Biochemist: The target is a bacterial BrnT family toxin, possibly just one domain of it: MHYIHTIDGVKPTFDPKKNAINLRRHKVSLTEGDGVLNDPLALTIEDDTAEGEQRFISIGMNSFGRLMVVVYTHRGENLRFISVRHAEPKERRAYEKGI

The starting binder is a nanobody: QVQLVESGGGLVQAGDSLRLSCAASGRTFSISQFAWFRQAPGKEREFVAAIFRSDDLTYYADSVRGRFTISKDNAKNTVNLRMNSLKSEDTAIYYCAALEKSGFTNILDPNAYDYWGQGTQVTVSS

Computed backbone of the complex, before any changes:
Amino acid sequence: MHYIHTIDGVKPTFDPKKNAINLRRHKVSLTEGDGVLNDPLALTIEDDTAEGEQRFISIGMNSFGRLMVVVYTHRGENLRFISVRHAEPKERRAYEKGI
Amino acid sequence: QVQLVESGGGLVQAGDSLRLSCAASGRTFSISQFAWFRQAPGKEREFVAAIFRSDDLTYYADSVRGRFTISKDNAKNTVNLRMNSLKSEDTAIYYCAALEKSGFTNILDPNAYDYWGQGTQVTVSS
């Protein structure tokens, strides 16, 4: 049984190579996605169009109160962050409306 | 159309365990996730747990984490809620809900879910 806690965070794991790519591409560490999955107002979608590994995208506030977009999968009992970035204006508006 | 029917509710003592079941029928292939919600008298419906249909990823409300386990059986089109270490504050009508794929949603918000069962009563006496 694999799970995510929306209020009590299990720390996600991440691939160091993917973290380096994320830092170069988005100027933030994957660890800045921490807390997003514990945001009770977070918006989530399953990206089931990808072949193979299922991916999930969440928009929510991280532990520092910054609105982030996180792409992640789960492996075994852990989450693996693939990508973390700041939310774009359209995503912020969607978050604020709760749609 | 998807129909959801809950079962397994009842009267139990504090500390007991109970297993709820939700049978899903109809066009279930379009469902992205299932959830359990509960509603105590005089309170609003609140999130309990959710599970994605295509993956074992789960969400739990903090008040039930470590005590409740959501699971699914895709072959039987059922979703289950195993409730351990029950407390009097767990007394509620428990509802099964399903979300059709439709974009970004707040998994914790009952208004996000498209299909609902009629509910099953769980009563925990002290």

Where does it sit?

Structural biologist: Against several strands of the toxin and their neighboring loops. The structures and binding outcomes are all predictions, with no measured affinities behind them. Numbering runs sequentially along each chain, not by an antibody scheme. Edits are always to the binder, and the reference is the best design so far.

Biochemist: Take threonine 58 to serine in CDR2 and asparagine 106 to proline in CDR3. The old residues hydrogen-bond to the target backbone at His2 and Pro40, respectively. Before I order this, does it hurt binding?

Structural biologist: Yes, predicted binding suffers badly, and no reliable pose emerges. Proline cannot donate a hydrogen bond and may distort CDR3, though either edit could be responsible.

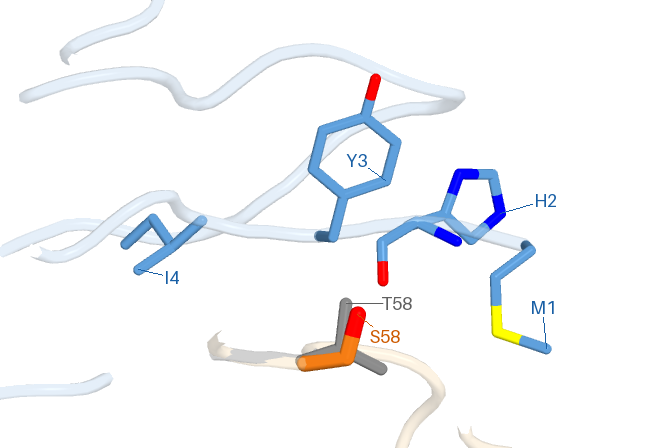
Threonine 58 to serine, overlaid on the earlier pose, with the old side chain gray, the new one orange and target Met1 through Ile4 blue. These views use one predicted model apiece and draw its polar contacts as dashes; some don't hold up in repeat predictions, and the text doesn't count them.

Biochemist: In CDR3, Phe104 lies against target Leu43, Thr44, Ile45, Ile57 and Ile59, and Leu108 against target Pro40. I claim phenylalanine 104 to tryptophan with leucine 108 to tyrosine binds better. Agree?

Structural biologist: Agree, it is predicted to, and it becomes the reference. Trp104 covers the same largely hydrophobic patch, perhaps more fully. Tyr108 keeps the Pro40 contact and adds a hydrogen bond to the target's Leu37 backbone. Either could explain the gain.

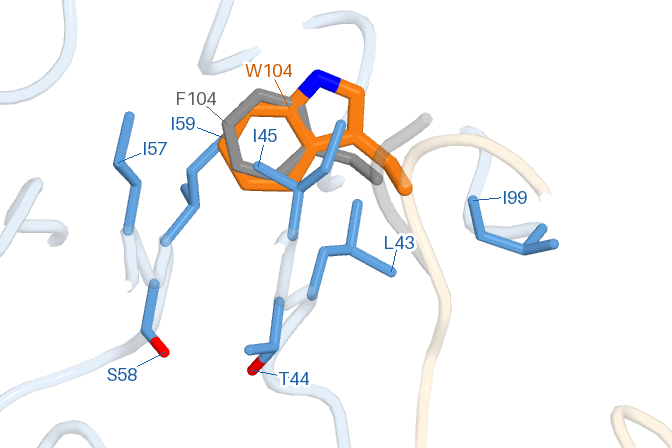
Phenylalanine 104 to tryptophan, with target Leu43, Ile45, Ile57 and Ile59.

Biochemist: Ser54 in CDR2 hydrogen-bonds to target Glu46, and Tyr108 has those two contacts. Verdict on serine 54 to glycine with tyrosine 108 to leucine?

Structural biologist: Strongly detrimental in the prediction, with no dependable placement. The starting design docks with Leu108, so I suspect glycine contributes by loosening CDR2.

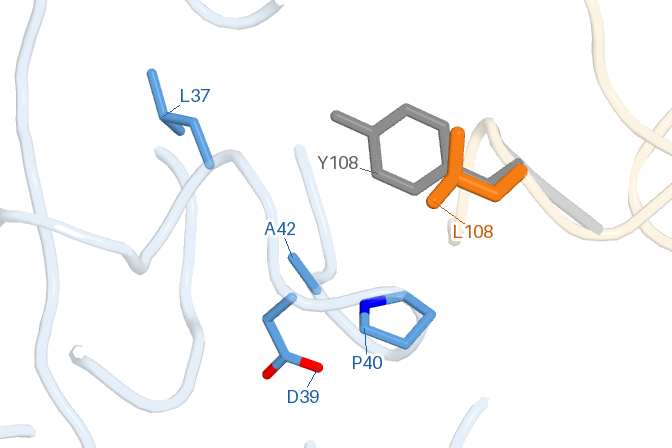
Tyrosine 108 to leucine, beside target Leu37 and Pro40.

Biochemist: Leu57 in CDR2 touches target Phe56, Tyr72 and His74, while Thr105 in CDR3 pairs backbone to backbone with target Thr44. Leucine 57 to isoleucine plus threonine 105 to leucine: keep or toss?

Structural biologist: Toss; computed binding worsens sharply. The pose is too uncertain to show why, though both edits change side-chain branching next to the backbone.

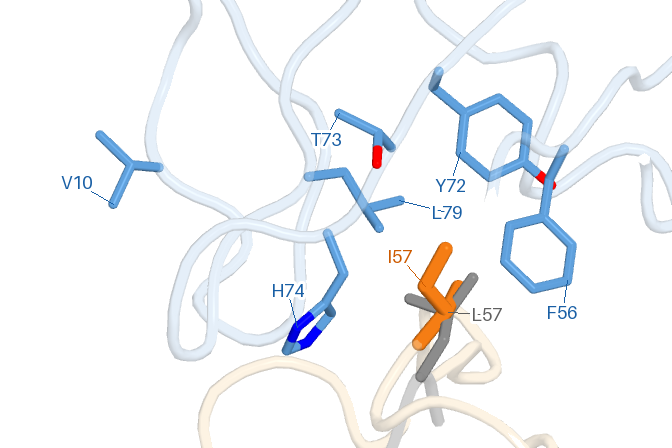
Leucine 57 to isoleucine, near target Phe56, Tyr72 and His74.

Biochemist: Combine leucine 57 to isoleucine, threonine 58 to leucine and tyrosine 108 to glutamine. Leu57 meets those same rings, Thr58 grazes target Ile7 and Asp8, and Tyr108 holds target Leu37 and Pro40. Does that sacrifice strength?

Structural biologist: Yes, much of the predicted strength goes, along with any trustworthy pose. Losing the ring against Pro40 is one possible cause.

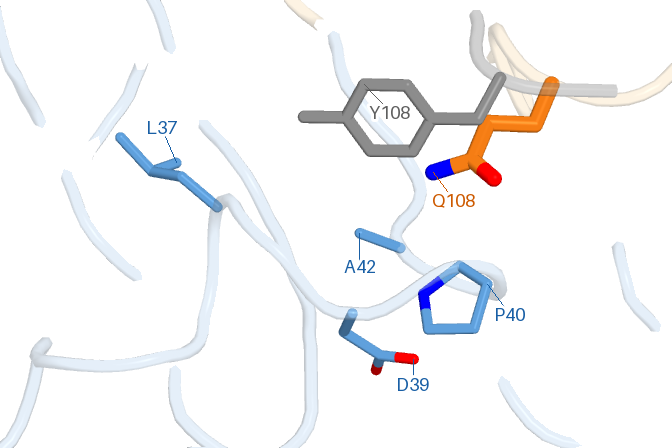
Tyrosine 108 to glutamine, beside target Leu37 and Pro40.

Biochemist: In CDR2, Phe52 rests on target Glu46 and Phe56; Asp55 touches target Gln54 and Phe56 and hydrogen-bonds to His74. Thr105 pairs with target Thr44. Are phenylalanine 52 to methionine, aspartate 55 to proline and threonine 105 to isoleucine together expected to enhance or reduce affinity?

Structural biologist: Expected to reduce it greatly, with no convincing complex. Removing a ring while constraining the backbone may spoil CDR2's fit.

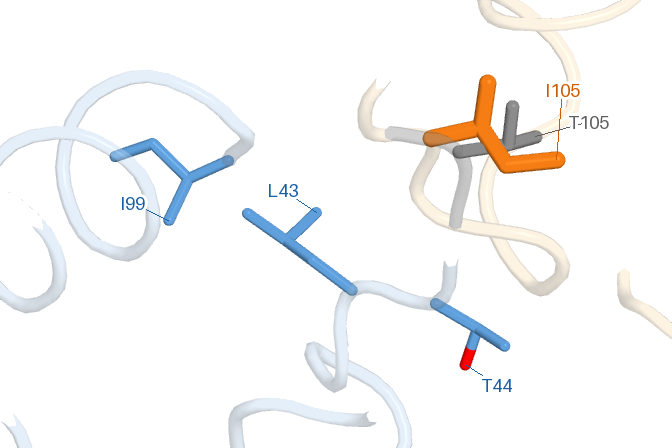
Threonine 105 to isoleucine, with target Leu43, Thr44 and Ile99.

Biochemist: Consider serine 54 to arginine, tyrosine 59 to tryptophan and glycine 103 to arginine. In CDR2, Ser54 and Tyr59 hydrogen-bond to target Glu46 and Tyr72, respectively; Gly103 in CDR3 skims target Thr44 and Ile45. Before I order it, does binding suffer?

Structural biologist: No, predicted binding actually improves, making this the reference. The new side chains make only glancing contact. Elsewhere, binder Asp62 and Ser102 gain hydrogen bonds to the target backbone at His2 and Glu46, respectively. The benefit may be indirect, since the edited residues' contacts don't explain it.

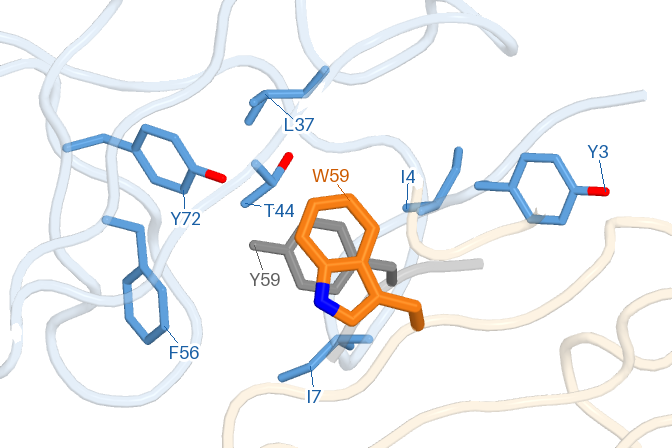
Tyrosine 59 to tryptophan, near target Ile4, Leu37 and Tyr72.

Biochemist: Leu57 now contacts target His5, Phe56 and His74, and Asn106 bonds to the target's Pro40 backbone. My claim is that leucine 57 to proline with asparagine 106 to proline binds better.

Structural biologist: Disagree; it is modelled as far worse and cannot be placed reliably. The prolines may bend both loops out of shape.

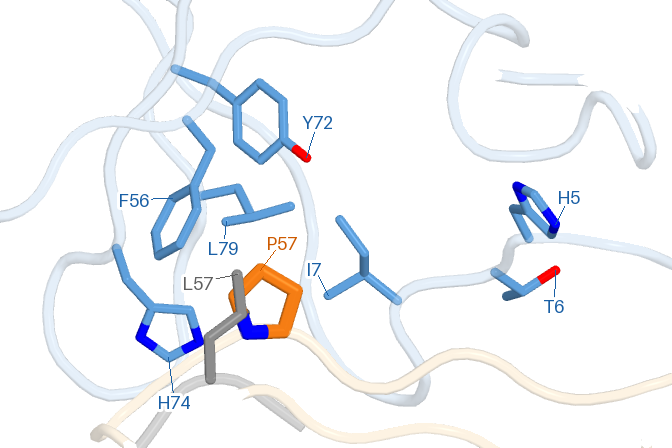
Leucine 57 to proline, near target His5, Phe56 and His74.

Biochemist: Ser32 in CDR1 brushes target Glu46, while Tyr108 contacts target Tyr3, Leu37 and Pro40. Verdict on serine 32 to aspartate with tyrosine 108 to lysine?

Structural biologist: Highly detrimental, as computed, with no settled pose. Aspartate may repel Glu46, and lysine offers no flat face to Pro40.

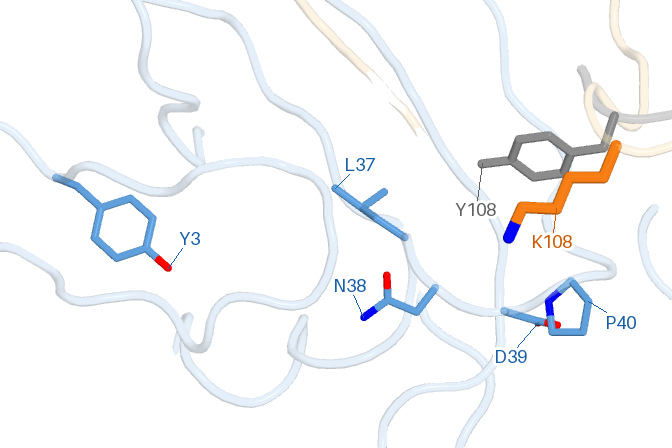
Tyrosine 108 to lysine, with target Tyr3, Leu37 and Pro40.

Biochemist: Pair tyrosine 108 to lysine, at that same patch, with arginine 103 to methionine, where the arginine just reaches target Thr44 and Ile45. Keep or toss?

Structural biologist: Toss; predicted binding falls steeply and docking is again uncertain. The shared lysine edit is the natural suspect, though it is never seen alone.

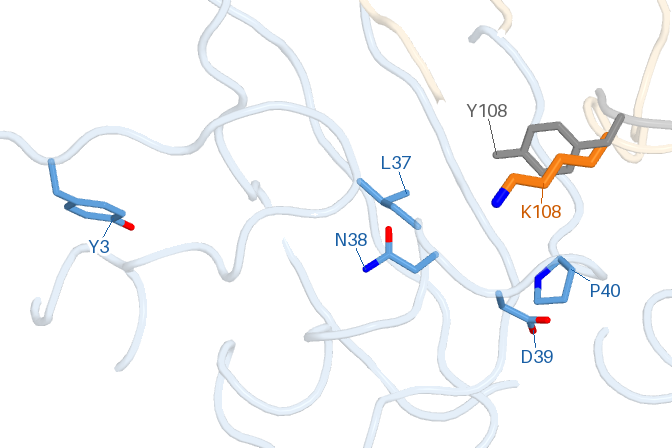
Tyrosine 108 to lysine, alongside target Leu37 through Pro40.

Biochemist: Does serine 32 to threonine with leucine 57 to tryptophan sacrifice strength? Ser32 grazes target Glu46, and Leu57 sits on target His5, Phe56 and His74.

Structural biologist: Yes, modelled strength drops. Thr32 has no lasting contact. Trp57 keeps target His74 but leaves Phe56 for Ile7, Asp8, Gly76, Glu77 and Leu79, and binder Asp62 loses its hydrogen bond to target His2. The indole may be too big for leucine's place.

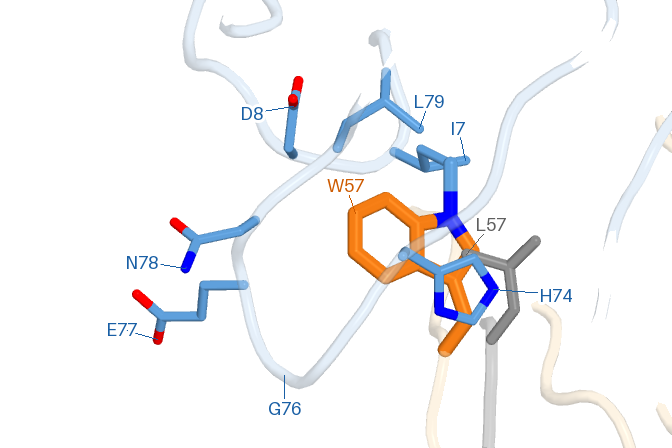
Leucine 57 to tryptophan, among target Ile7, Asp8, His74 and Leu79.

Biochemist: Phe52 leans on target Glu46 and Phe56; Trp59 lightly contacts target Ile4, Leu37 and Tyr72. Should phenylalanine 52 to lysine with tryptophan 59 to arginine enhance or reduce affinity?

Structural biologist: A large reduction is expected, without a credible pose. Flexible, charged side chains probably replace rings poorly on this partly hydrophobic surface.

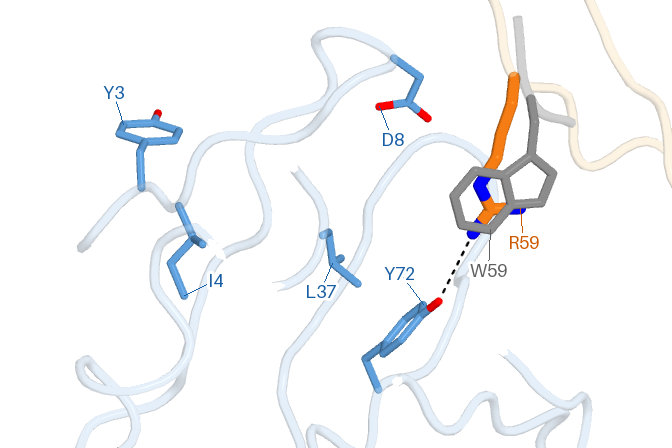
Tryptophan 59 to arginine, near target Ile4, Leu37 and Tyr72.

Biochemist: Take leucine 57 to alanine, facing target His5, Phe56 and His74, with tryptophan 59 to tyrosine, replacing that loosely engaged indole. Before I order it, does it hurt?

Structural biologist: No, it helps predicted binding and becomes the reference. Ala57 still touches target Phe56 and His74, while Tyr59 meets target Ile7 and hydrogen-bonds to Tyr72 and His74. Alanine may leave room for tyrosine to settle. The gain comes despite binder Asp55 losing its His74 bond and sitting near the like-charged target Glu46.

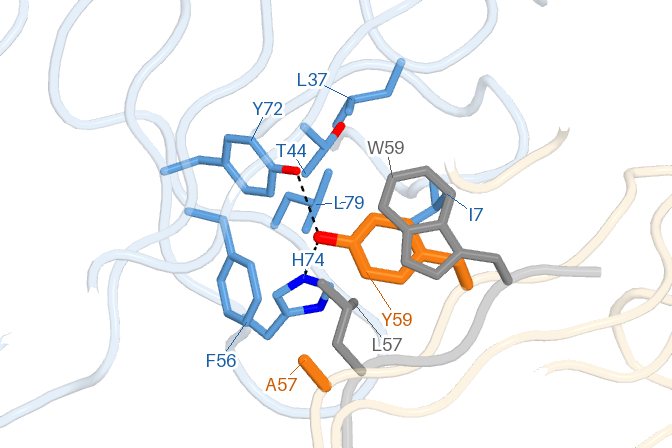
Tryptophan 59 to tyrosine and leucine 57 to alanine, with target Phe56, Tyr72 and His74.

Biochemist: Asp55 also touches target Gln54 and Phe56, and Thr105 still pairs with target Thr44. I claim aspartate 55 to serine with threonine 105 to valine binds better.

Structural biologist: Disagree; it is predicted to be about equal, so the reference stays. Ser55 hydrogen-bonds to target Glu46 and binder Arg54 gains a salt bridge to target Asp48, without evident net benefit. Val105 keeps the backbone pairing, which needs no hydroxyl.

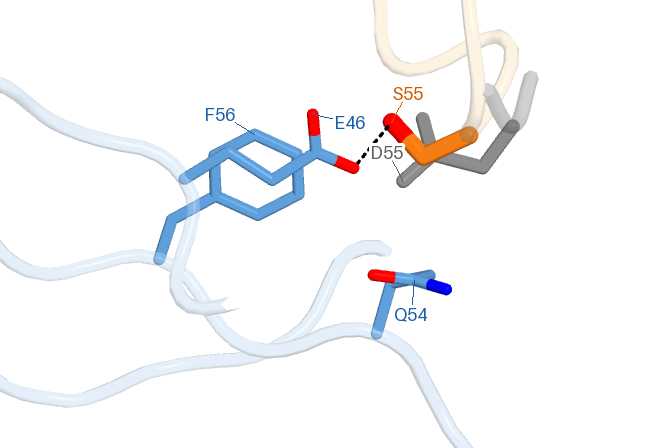
Aspartate 55 to serine, with target Glu46, Gln54 and Phe56.

Biochemist: In CDR3, Thr105 bonds to target Thr44 and Ile107 rests against it. Verdict on threonine 105 to serine with isoleucine 107 to glutamine?

Structural biologist: Detrimental, by prediction. The backbone pairing survives and Gln107 adds a hydrogen bond to Thr44, but the pose shifts, and binder Phe52 trades target Glu46 for His74. The branched side chains may help hold the loop in position.

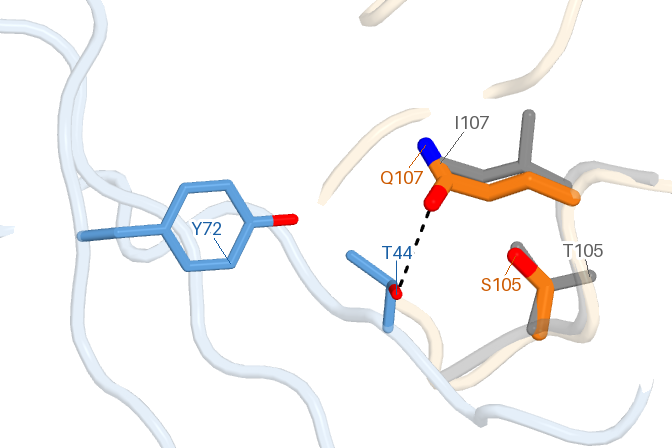
Threonine 105 to serine and isoleucine 107 to glutamine, with target Thr44 and Tyr72.

Biochemist: Phe52 contacts target Glu46 and Phe56, Ser102 in CDR3 skims target Ile45 and Glu46, and Thr105 pairs with target Thr44. Phenylalanine 52 to tyrosine, serine 102 to threonine and threonine 105 to lysine: keep or toss?

Structural biologist: Toss; modelled binding is much worse, with no clear docking. Each edit adds bulk, so crowding is plausible, but I can't say where.

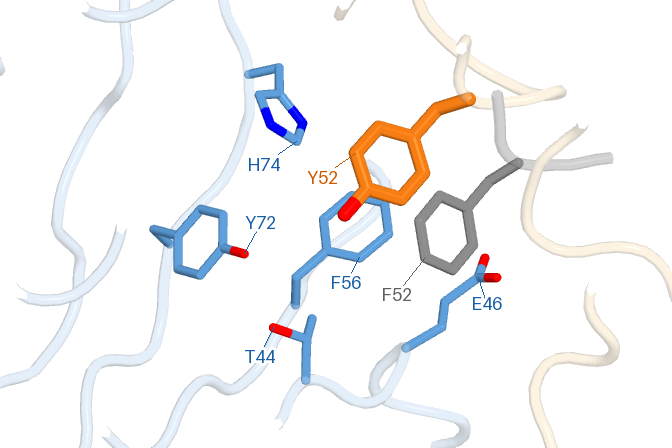
Phenylalanine 52 to tyrosine, near target Glu46 and Phe56.

Biochemist: Asp55 lies by target Glu46, Gln54 and Phe56, and Ile107 on target Thr44. Does aspartate 55 to serine with isoleucine 107 to leucine sacrifice strength?

Structural biologist: No, predicted strength improves, and this becomes the reference. Ser55 replaces likely repulsion from Glu46 with a hydrogen bond, and Leu107 stays against Thr44. Since the serine brings no gain alongside Val105, leucine's shape may matter, alone or in combination.

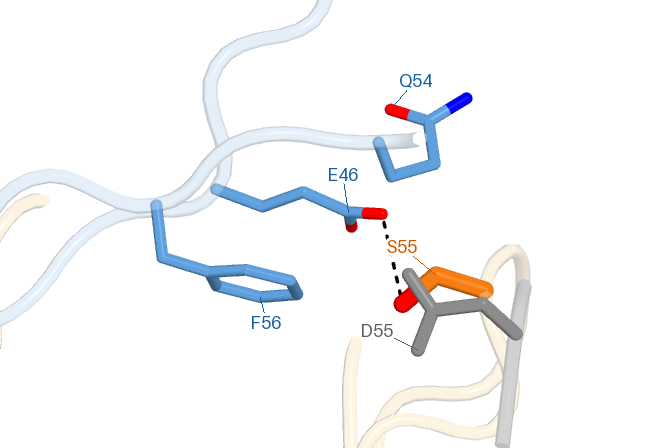
Aspartate 55 to serine, beside target Glu46, Gln54 and Phe56.

Biochemist: Ser55 now contacts target Glu46 and Gln54, Thr58 brushes target His74, and Thr105 pairs with target Thr44. Would serine 55 to arginine, threonine 58 to glutamine and threonine 105 to leucine enhance or reduce affinity?

Structural biologist: They are expected to reduce it severely. Arg55 bonds to Gln54 instead of Glu46, while Gln58 and Leu105 keep the old contacts. That hardly explains so large a drop, though Leu105 also appears in an earlier poor design.

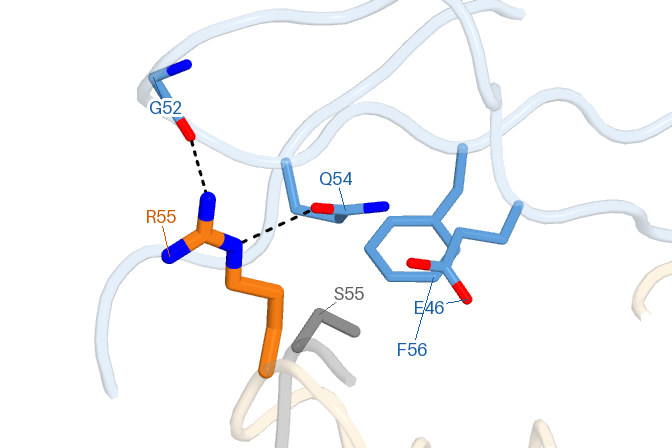
Serine 55 to arginine, with target Glu46, Gly52, Gln54 and Phe56.

Biochemist: Arg53 in CDR2 has no consistent target partner, and Thr105 has its bond to target Thr44. Before I order arginine 53 to lysine with threonine 105 to valine, does it hurt?

Structural biologist: No, it is essentially neutral in the prediction, and the reference stays. Lys53 is likewise unengaged, and Val105 preserves the backbone bond, probably fitting because it is shaped like threonine.

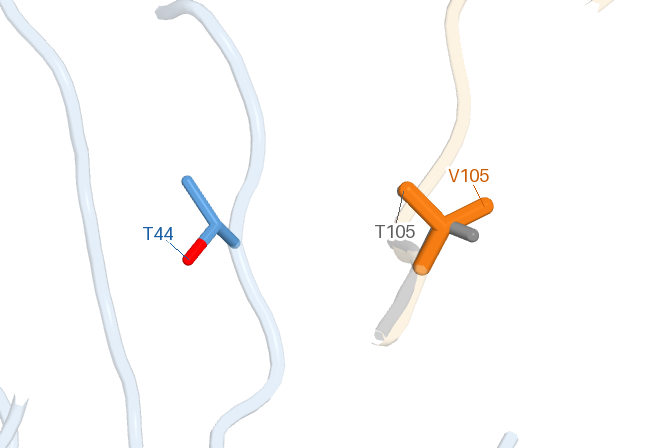
Threonine 105 to valine, beside target Thr44.

Biochemist: Which design is best overall?

Structural biologist: The current reference: QVQLVESGGGLVQAGDSLRLSCAASGRTFSISQFAWFRQAPGKEREFVAAIFRRSDATYYADSVRGRFTISKDNAKNTVNLRMNSLKSEDTAIYYCAALEKSRWTNLYDPNAYDYWGQGTQVTVSS

It carries Arg54, Ser55, Ala57, Arg103, Trp104, Leu107 and Tyr108. It is predicted to bind far better than the start, with moderate confidence in the interface.

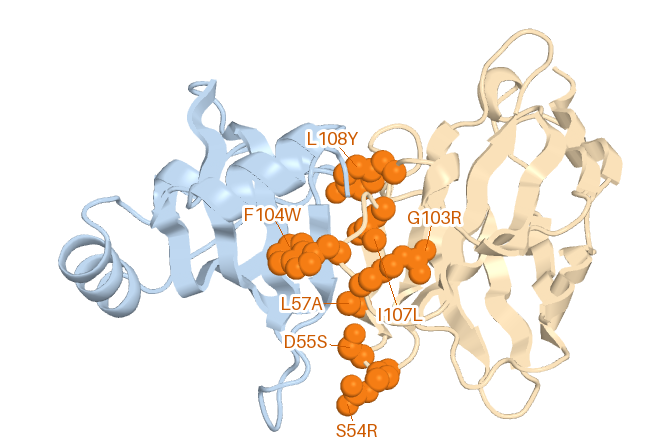
The final complex, with the target pale blue, the binder pale orange and side chains that differ from the start as orange spheres.

Biochemist: So what does this target want from a binder?

Structural biologist: In CDR3, the predictions favor a large aromatic at 104 on the patch around target Leu43, Ile45, Ile57 and Ile59, and tyrosine at 108 against target Pro40 and the Leu37 backbone. Between them, they favor threonine or valine at 105, backbone-paired with target Thr44, asparagine at 106 bonding to the Pro40 backbone, and leucine at 107 against Thr44.

In CDR2, they favor Phe52 and a small Ala57 against target Phe56, Tyr59 bonding to target Tyr72 and His74, a small neutral donor at 55 for target Glu46, and Arg54 opposite target Asp48. Framework Asp62 and Arg65 add contacts around target Asp8.

They disfavor prolines in these loops, glycine at 54, tryptophan at 57, glutamine at 107, larger side chains at 105, and positive charges in place of the rings at 52, 59 and 108. Because the edits come in groups, each of these preferences remains an inference.